Q: What chemical problem does the RNA-binding protein Hfq from Verminephrobacter eiseniae pose for a binder?

A: The site spans helices, strands and loops, mixing hydrophobic side chains with positive charges and exposed backbone. A binder has to cover the greasy parts while giving any buried polar group a substitute for water.

Q: The target sequence is: MSNKGQLLQEPFLNTLRREHVPVSIYLVNGIKLQGQIESFDQYVVLLRNTVTQMVFKHAISTIVPGRAVHFSTAEPADANSNNG

The starting design, an 89-residue minibinder, is: SNYNKIDVTAIIGALVIGMDAIENDPLSEEEARRFVKTVIKRVEEVARRSPELYRLFLRYRERFKEAGVEGFVDIAFEMVGDLMALFNQ

Predicted complex (target, then binder):
């Protein structure tokens, strides 16, 4: 079952995407890419800088955010989080 | 401080993406072993920046080594729990 990874990954990546958090993506071969997460699916992450790069998840060794990000699945938007 | 919340977040991210890749992708045995070793090496590199993070990593290092690919997801899940507790301090 792939519930553990998906349950934790989706809120983590979606928070980085929604909040436009600058990130560094370190690849397994040691290359460092920088930008913001534009989108992601089951297999890839799209990283945006001046261009958009498609990065396979199994090529990623870590994603380092430029600032601390709450991990929890219940990420609050703000004090007025009743938008539809 | 003894740890940096950015570093805690980065380790959580590495473990969570690693768990998803192992669960989702049909990697060969060799590819999976190399991938897991690389993720754990990266986690160690980040953890070395903070004495408390490094102590936590060392408590898991032997378990990761012994369990290999087959145990990676369960052990990573436990470590993420400890990291979340550390983050909320």
């Amino acid at each position: 079952m792939s519930n553990k990874g998906q349950l934790l990954q989706e809120p983590f990546l979606n928070t980085l995407r929604r909040e436009h958090v600058p990130v560094s993506i370190y690849l397994v071969n040691g290359i460092k890419l920088q930008g913001q997460i534009e989108s992601f699916d089951q297999y890839v992450v799209l990283l945006r800088n001046t261009v958009t790069q498609m990065v396979f998840k199994h090529a990623i060794s870590t994603i380092v955010p430029g600032r601390a990000v709450h991990f929890s699945t219940a990420e609050p938007a703000d004090a007025n989080s009743n938008n539809g | 401080s003894n740890y940096n919340k950015i570093d805690v977040t980065a380790i959580i991210g590495a473990l969570v993406i690693g768990m998803d890749a192992i669960e989702n992708d049909p990697l060969s045995e060799e590819e999976a072993r190399r991938f897991v070793k690389t993720v754990i090496k990266r986690v160690e590199e980040v953890a070395r920046r903070s004495p408390e993070l490094y102590r936590l990593f060392l408590r898991y290092r032997e378990r990761f080594k012994e369990a290999g690919v087959e145990g990676f997801v369960d052990i990573a899940f436990e470590m993420v729990g400890d990291l979340m507790a550390l983050f909320n301090q």

How should I read the comparisons?

A: All structures and outcomes here are computed, not measured, so real binding may differ. Each mutant is built on the best design so far, the incumbent, and replaces it only by ranking higher.

Q: Would you keep the binder's L27H mutant or drop it?

A: Either way; predicted binding hardly shifts. Binder L27, in a loop, rests against target H58, whereas histidine finds no steady partner. Binder A21 and F35 also lose H58, though a new backbone hydrogen bond from binder A14 to target T62 may compensate. The start remains the incumbent.

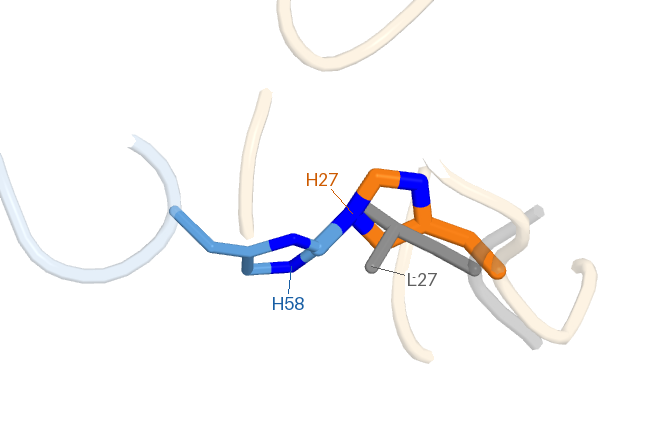
Binder edit L27H beside target H58, with the old side chain gray, the new one orange and the target blue. Dashes in these pictures mark polar contacts in a single prediction; the description keeps to bonds found in a majority of the models.

Q: Does I12Q/A21N tend to improve or spoil binding?

A: It seems to do neither in the predictions. In the binder's first helix, glutamine at 12 keeps isoleucine's contact with target F71, while asparagine at 21 trades packing against target H58 for a hydrogen bond to the target's K57 backbone. Binder T9 gains a hydrogen bond, but binder D20 loses its salt bridge to K57, so gains and losses may cancel.

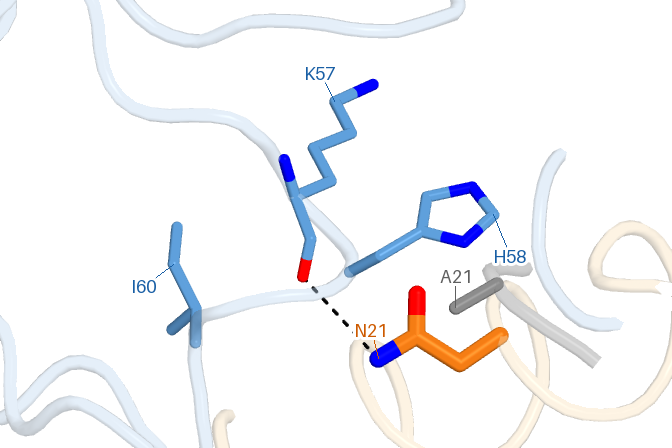
Binder edit A21N with target K57, H58 and I60.

Q: Which direction does affinity move with M84L?

A: Nowhere; the computed affinity stays about level. Binder M84, in the fourth helix, lies against target F71, and the shorter leucine only grazes target F71 and T73. That packing apparently contributes little.

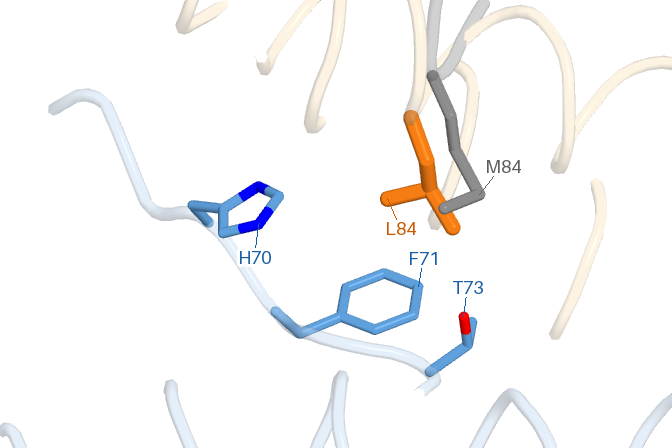
Binder edit M84L near target H70, F71 and T73.

Q: Does E23D/R42H do anything to binding at all?

A: Yes, it greatly weakens predicted binding. Binder E23, in the first helix, hydrogen-bonds to the backbone of target G5, and binder R42, in the second, lies across target Y26 and S61. Both replacements have less reach, which may matter, but the mutant cannot be placed reliably and neither edit can be blamed alone.

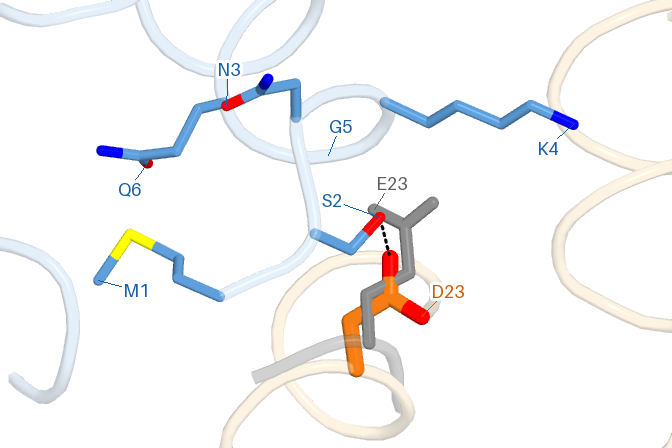
Binder edit E23D with target residues M1 through Q6.

Q: Is T9S/V16S a favorable change?

A: No, it is predicted to be unfavorable. In the incumbent's first helix, T9 meets target F12 and P65, and V16 meets target L8 and Q9. Serine removes nonpolar surface at both positions, a plausible cost, although no trustworthy bound arrangement emerges to show which matters.

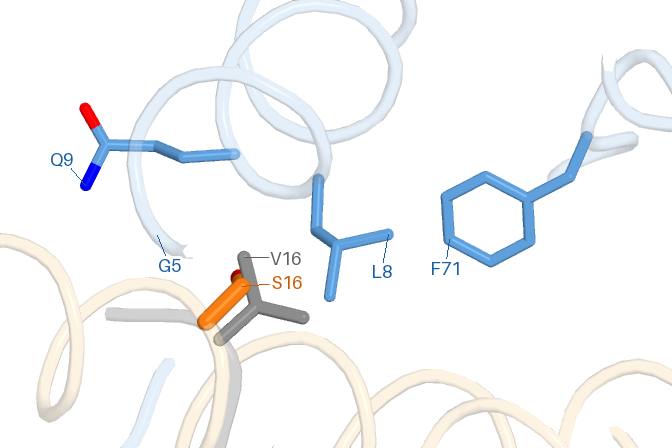
Binder edit V16S with target G5, L8, Q9 and F71.

Q: Should I6A be kept or dropped?

A: Drop it; modelled binding suffers. Binder I6, early in the first helix, leans on target R67. Arginine's hydrocarbon stem makes a useful packing surface, and alanine may be too short to use it. That is an inference, since the mutant's position on the target is uncertain.

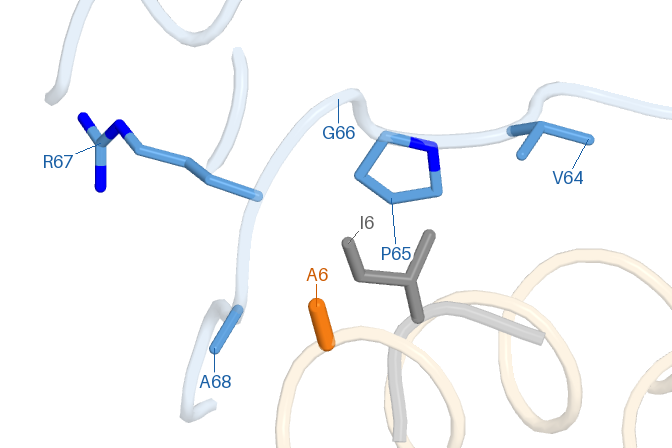
Binder edit I6A beside target residues V64 through A68.

Q: Does D74L improve binding or spoil it?

A: Neither, by the prediction. Binder D74, in the fourth helix, forms a salt bridge with target K4. Leucine packs against that lysine instead, while binder R42 loses touch with target Y26. The charge pair looks replaceable, and the start is still the incumbent.

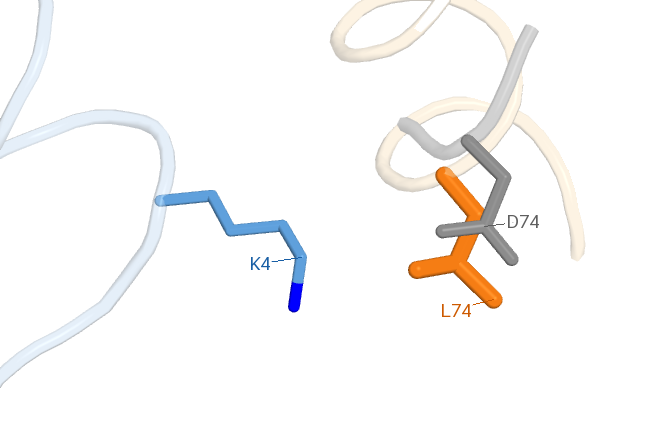
Binder edit D74L with target K4.

Q: Which way does affinity go with T9Q?

A: Sharply upward in the prediction, making this the new incumbent. Threonine at this first-helix position touches target F12 and P65. Glutamine keeps P65, reaches target V69 and hydrogen-bonds to its backbone. The binder's own backbone also gains hydrogen bonds, from A14 to target T62 and from V16 to target Q9. The longer side chain probably engages the target loop better and helps seat the helix.

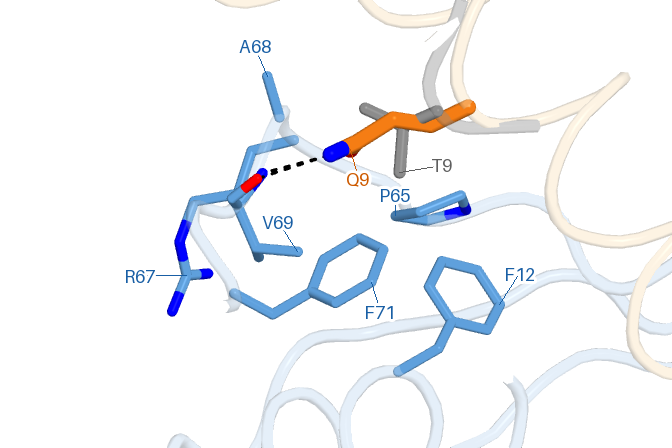
Binder edit T9Q among target F12, P65, R67, A68, V69 and F71.

Q: Does Q9L/F35Y in the binder have any effect?

A: Not really; it is computed to be neutral, so the T9Q design stays. Leucine gives up the hydrogen bond to target V69 but nestles against target P65, A68 and F71. In the second helix, binder Y35 keeps phenylalanine's contacts with target V28 and H58 and adds hydrogen bonds to the backbone of target K57 and I60. Each edit could be harmless, or one could offset the other.

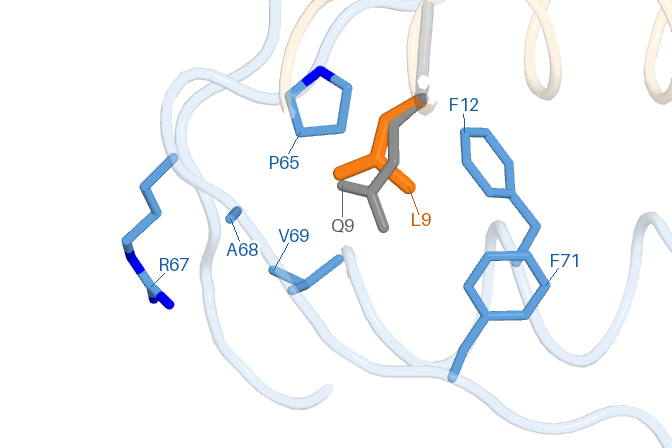
Binder edit Q9L with target F12, P65, R67, A68, V69 and F71.

Q: Would A14Q/R42Y count as favorable?

A: No, the prediction is strongly unfavorable. Binder A14, in the first helix, sits against target T62 and bonds to it through the backbone. Binder R42 covers target Y26, S61 and T62 and hydrogen-bonds to S61. Glutamine or a rigid ring might crowd this strand, but without a dependable model of the complex the cause stays open.

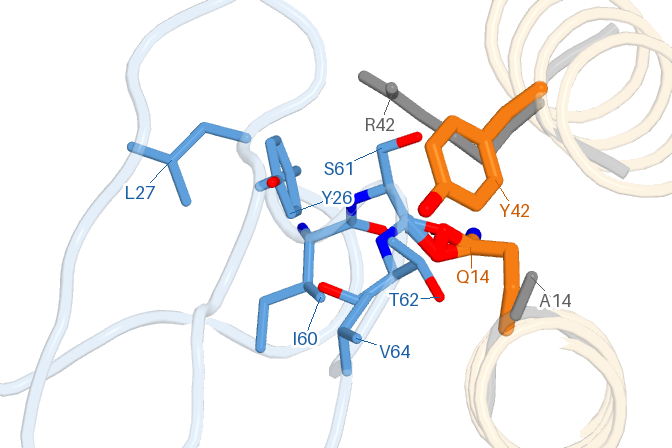
Binder edits A14Q/R42Y with target Y26, L27, I60, S61, T62 and V64.

Q: Would you keep or drop I17Y/F77M?

A: Drop it; expected binding suffers badly. Binder I17, in the first helix, fits among target Q9, L13, K57, I60 and I63, while binder F77, in the fourth, covers target K4 and L8. Tyrosine may be too bulky and polar for that largely hydrophobic patch, and methionine lacks phenylalanine's flat face. No convincing bound structure appears, and the effects cannot be separated.

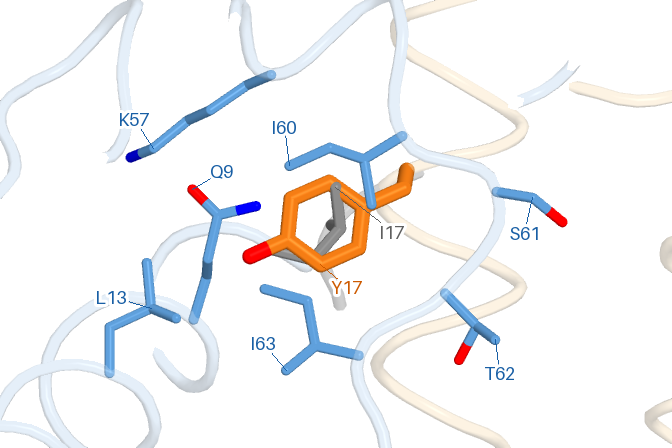
Binder edit I17Y among target Q9, L13, K57 and I60 through I63.

Q: Does G13A/F35Y tend to help or harm binding?

A: It tends to help in the predictions, and both edits join T9Q in the incumbent. Binder G13, in the first helix, only skims the target, whereas alanine's methyl group settles against target F12 and I63. Alanine also generally favors a helix more than glycine does. Binder Y35 retains target V28 and H58 and hydrogen-bonds to the target's I60 backbone. Neither edit appears alone, so the credit goes to the pair.

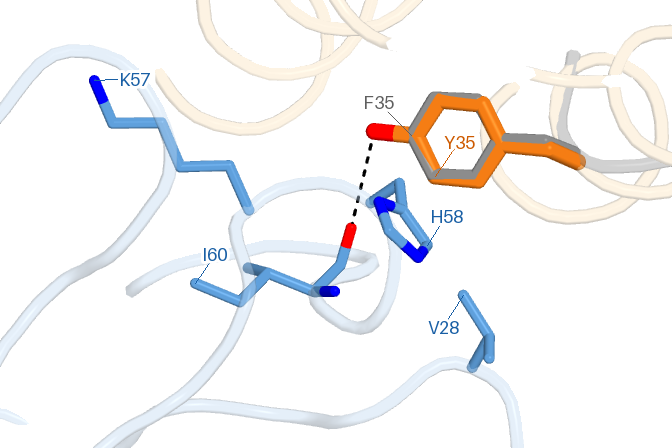
Binder edit F35Y with target V28, K57, H58 and I60.

Q: Where does affinity move with A21V?

A: Upward, as modelled, so the edit is carried forward. Binder A21 touches target H58, and valine extends that contact to target K57. The added nonpolar surface seems to outweigh the losses: binder I17 no longer meets K57, and binder Y35 gives up its hydrogen bond to target I60.

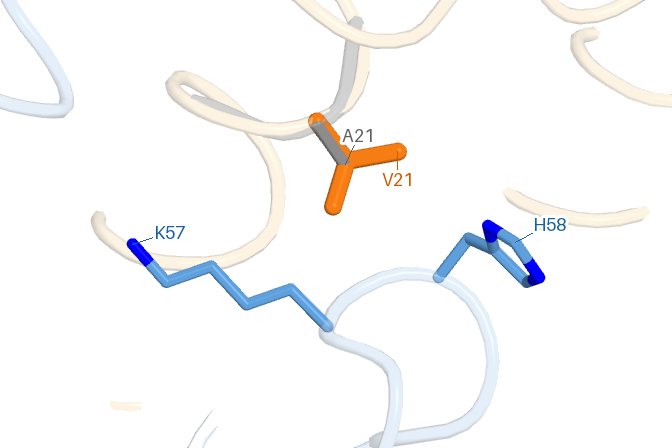
Binder edit A21V beside target K57 and H58.

Q: Does N24S change binding at all?

A: Not really; it is predicted to be neutral, and the incumbent stays. Binder N24, at the end of the first helix, hydrogen-bonds to target N3. Serine does the same, so either small polar side chain appears adequate.

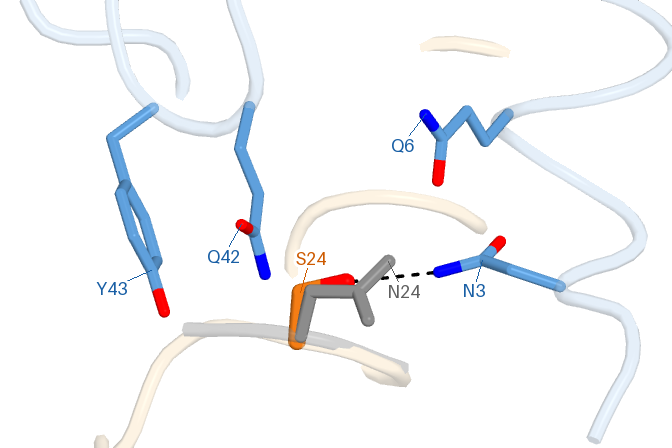
Binder edit N24S with target N3, Q6, Q42 and Y43.

Q: Is R42T favorable for binding?

A: It is computed to be neither favorable nor harmful, so arginine remains. Threonine still touches target S61 and T62, but loses target Y26 and the hydrogen bond to S61, and binder A10 slips off target V64. Arginine's length and charge thus look dispensable here, and their loss alone is unlikely to explain the earlier mutants containing R42H or R42Y.

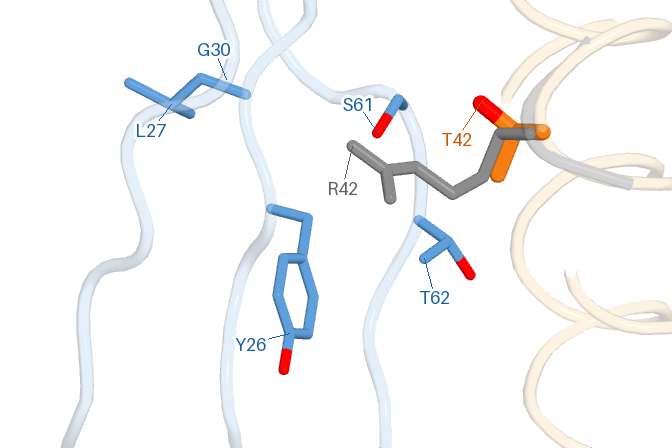
Binder edit R42T with target Y26, L27, G30, S61 and T62.

Q: Is V16A one to keep or to drop?

A: Either would do; modelled binding holds steady, so valine stays. Alanine still meets target L8 and Q9, while target K4 exchanges contact with binder M19 for binder V73. Smaller size seems tolerable, which suggests that T9S/V16S suffers from serine's polarity or from the edit at binder position 9, although the backgrounds differ.

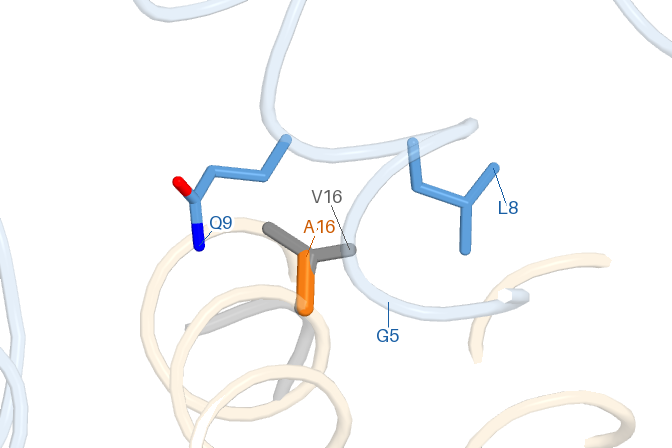
Binder edit V16A with target G5, L8 and Q9.

Q: Does K5E/M84L tend to improve or spoil binding?

A: It appears to do neither in the predictions. Binder position 5, in the first helix, only brushes target A68 with either charge. Binder position 84 shifts from target T73 to F71, binder Q9 also gains F71, and binder F87 loses A68. These look like even exchanges, and neither edit is kept.

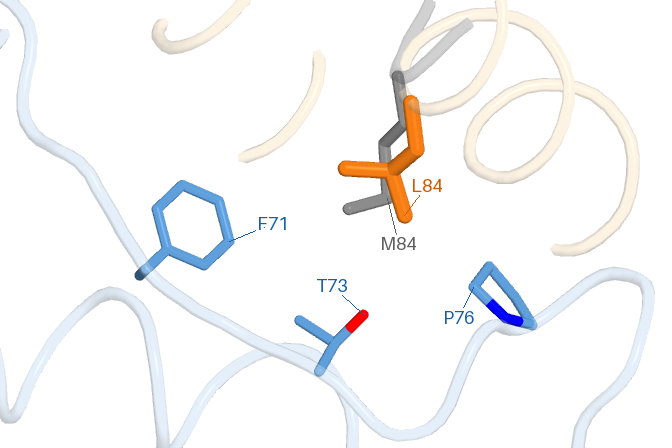
Binder edit M84L with target F71, T73 and P76.

Q: Which design ranks best overall?

A: The one carrying T9Q/G13A/A21V/F35Y, which is predicted to bind far better than the start and has a confidently modelled interface. Its sequence is: SNYNKIDVQAIIAALVIGMDVIENDPLSEEEARRYVKTVIKRVEEVARRSPELYRLFLRYRERFKEAGVEGFVDIAFEMVGDLMALFNQ

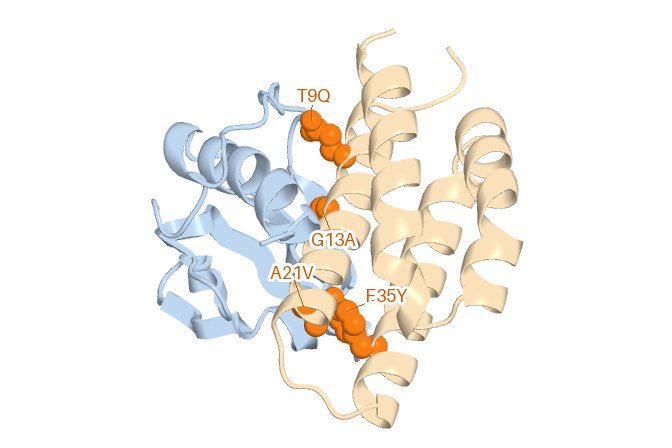
The whole final complex, with the target pale blue, the binder pale orange and the side chains that differ from the start as orange spheres.

Q: So what does this target want from a binder?

A: The predictions favor an interface carried by the binder's first helix. Its A10 and A14 make backbone hydrogen bonds to target T62, and its I17 packs against target I60 and I63. Binder D20 pairs with target K57, and binder E23 bonds to the backbone of target K4 and G5. From the flanking helices, binder Y35 covers target V28 and H58, and binder F77 and V80 cover target L8.

The clearest predicted preferences in the binder are isoleucine over alanine at 6, a side chain long enough to engage the target loop at 9, such as glutamine, and a compact hydrophobic valine at 21. Alanine at 13 and tyrosine at 35 are favored together. Binder positions 16, 24, 27, 42, 74 and 84 each tolerate the single edit tried there.

The predictions argue against trimming binder I6 or putting serine at both 9 and 16. They weigh most heavily against E23D/R42H, A14Q/R42Y and I17Y/F77M. Those warnings apply to pairs, but they suggest preserving the first helix's polar reach and avoiding bulky replacements where it already fits closely against the target's strand.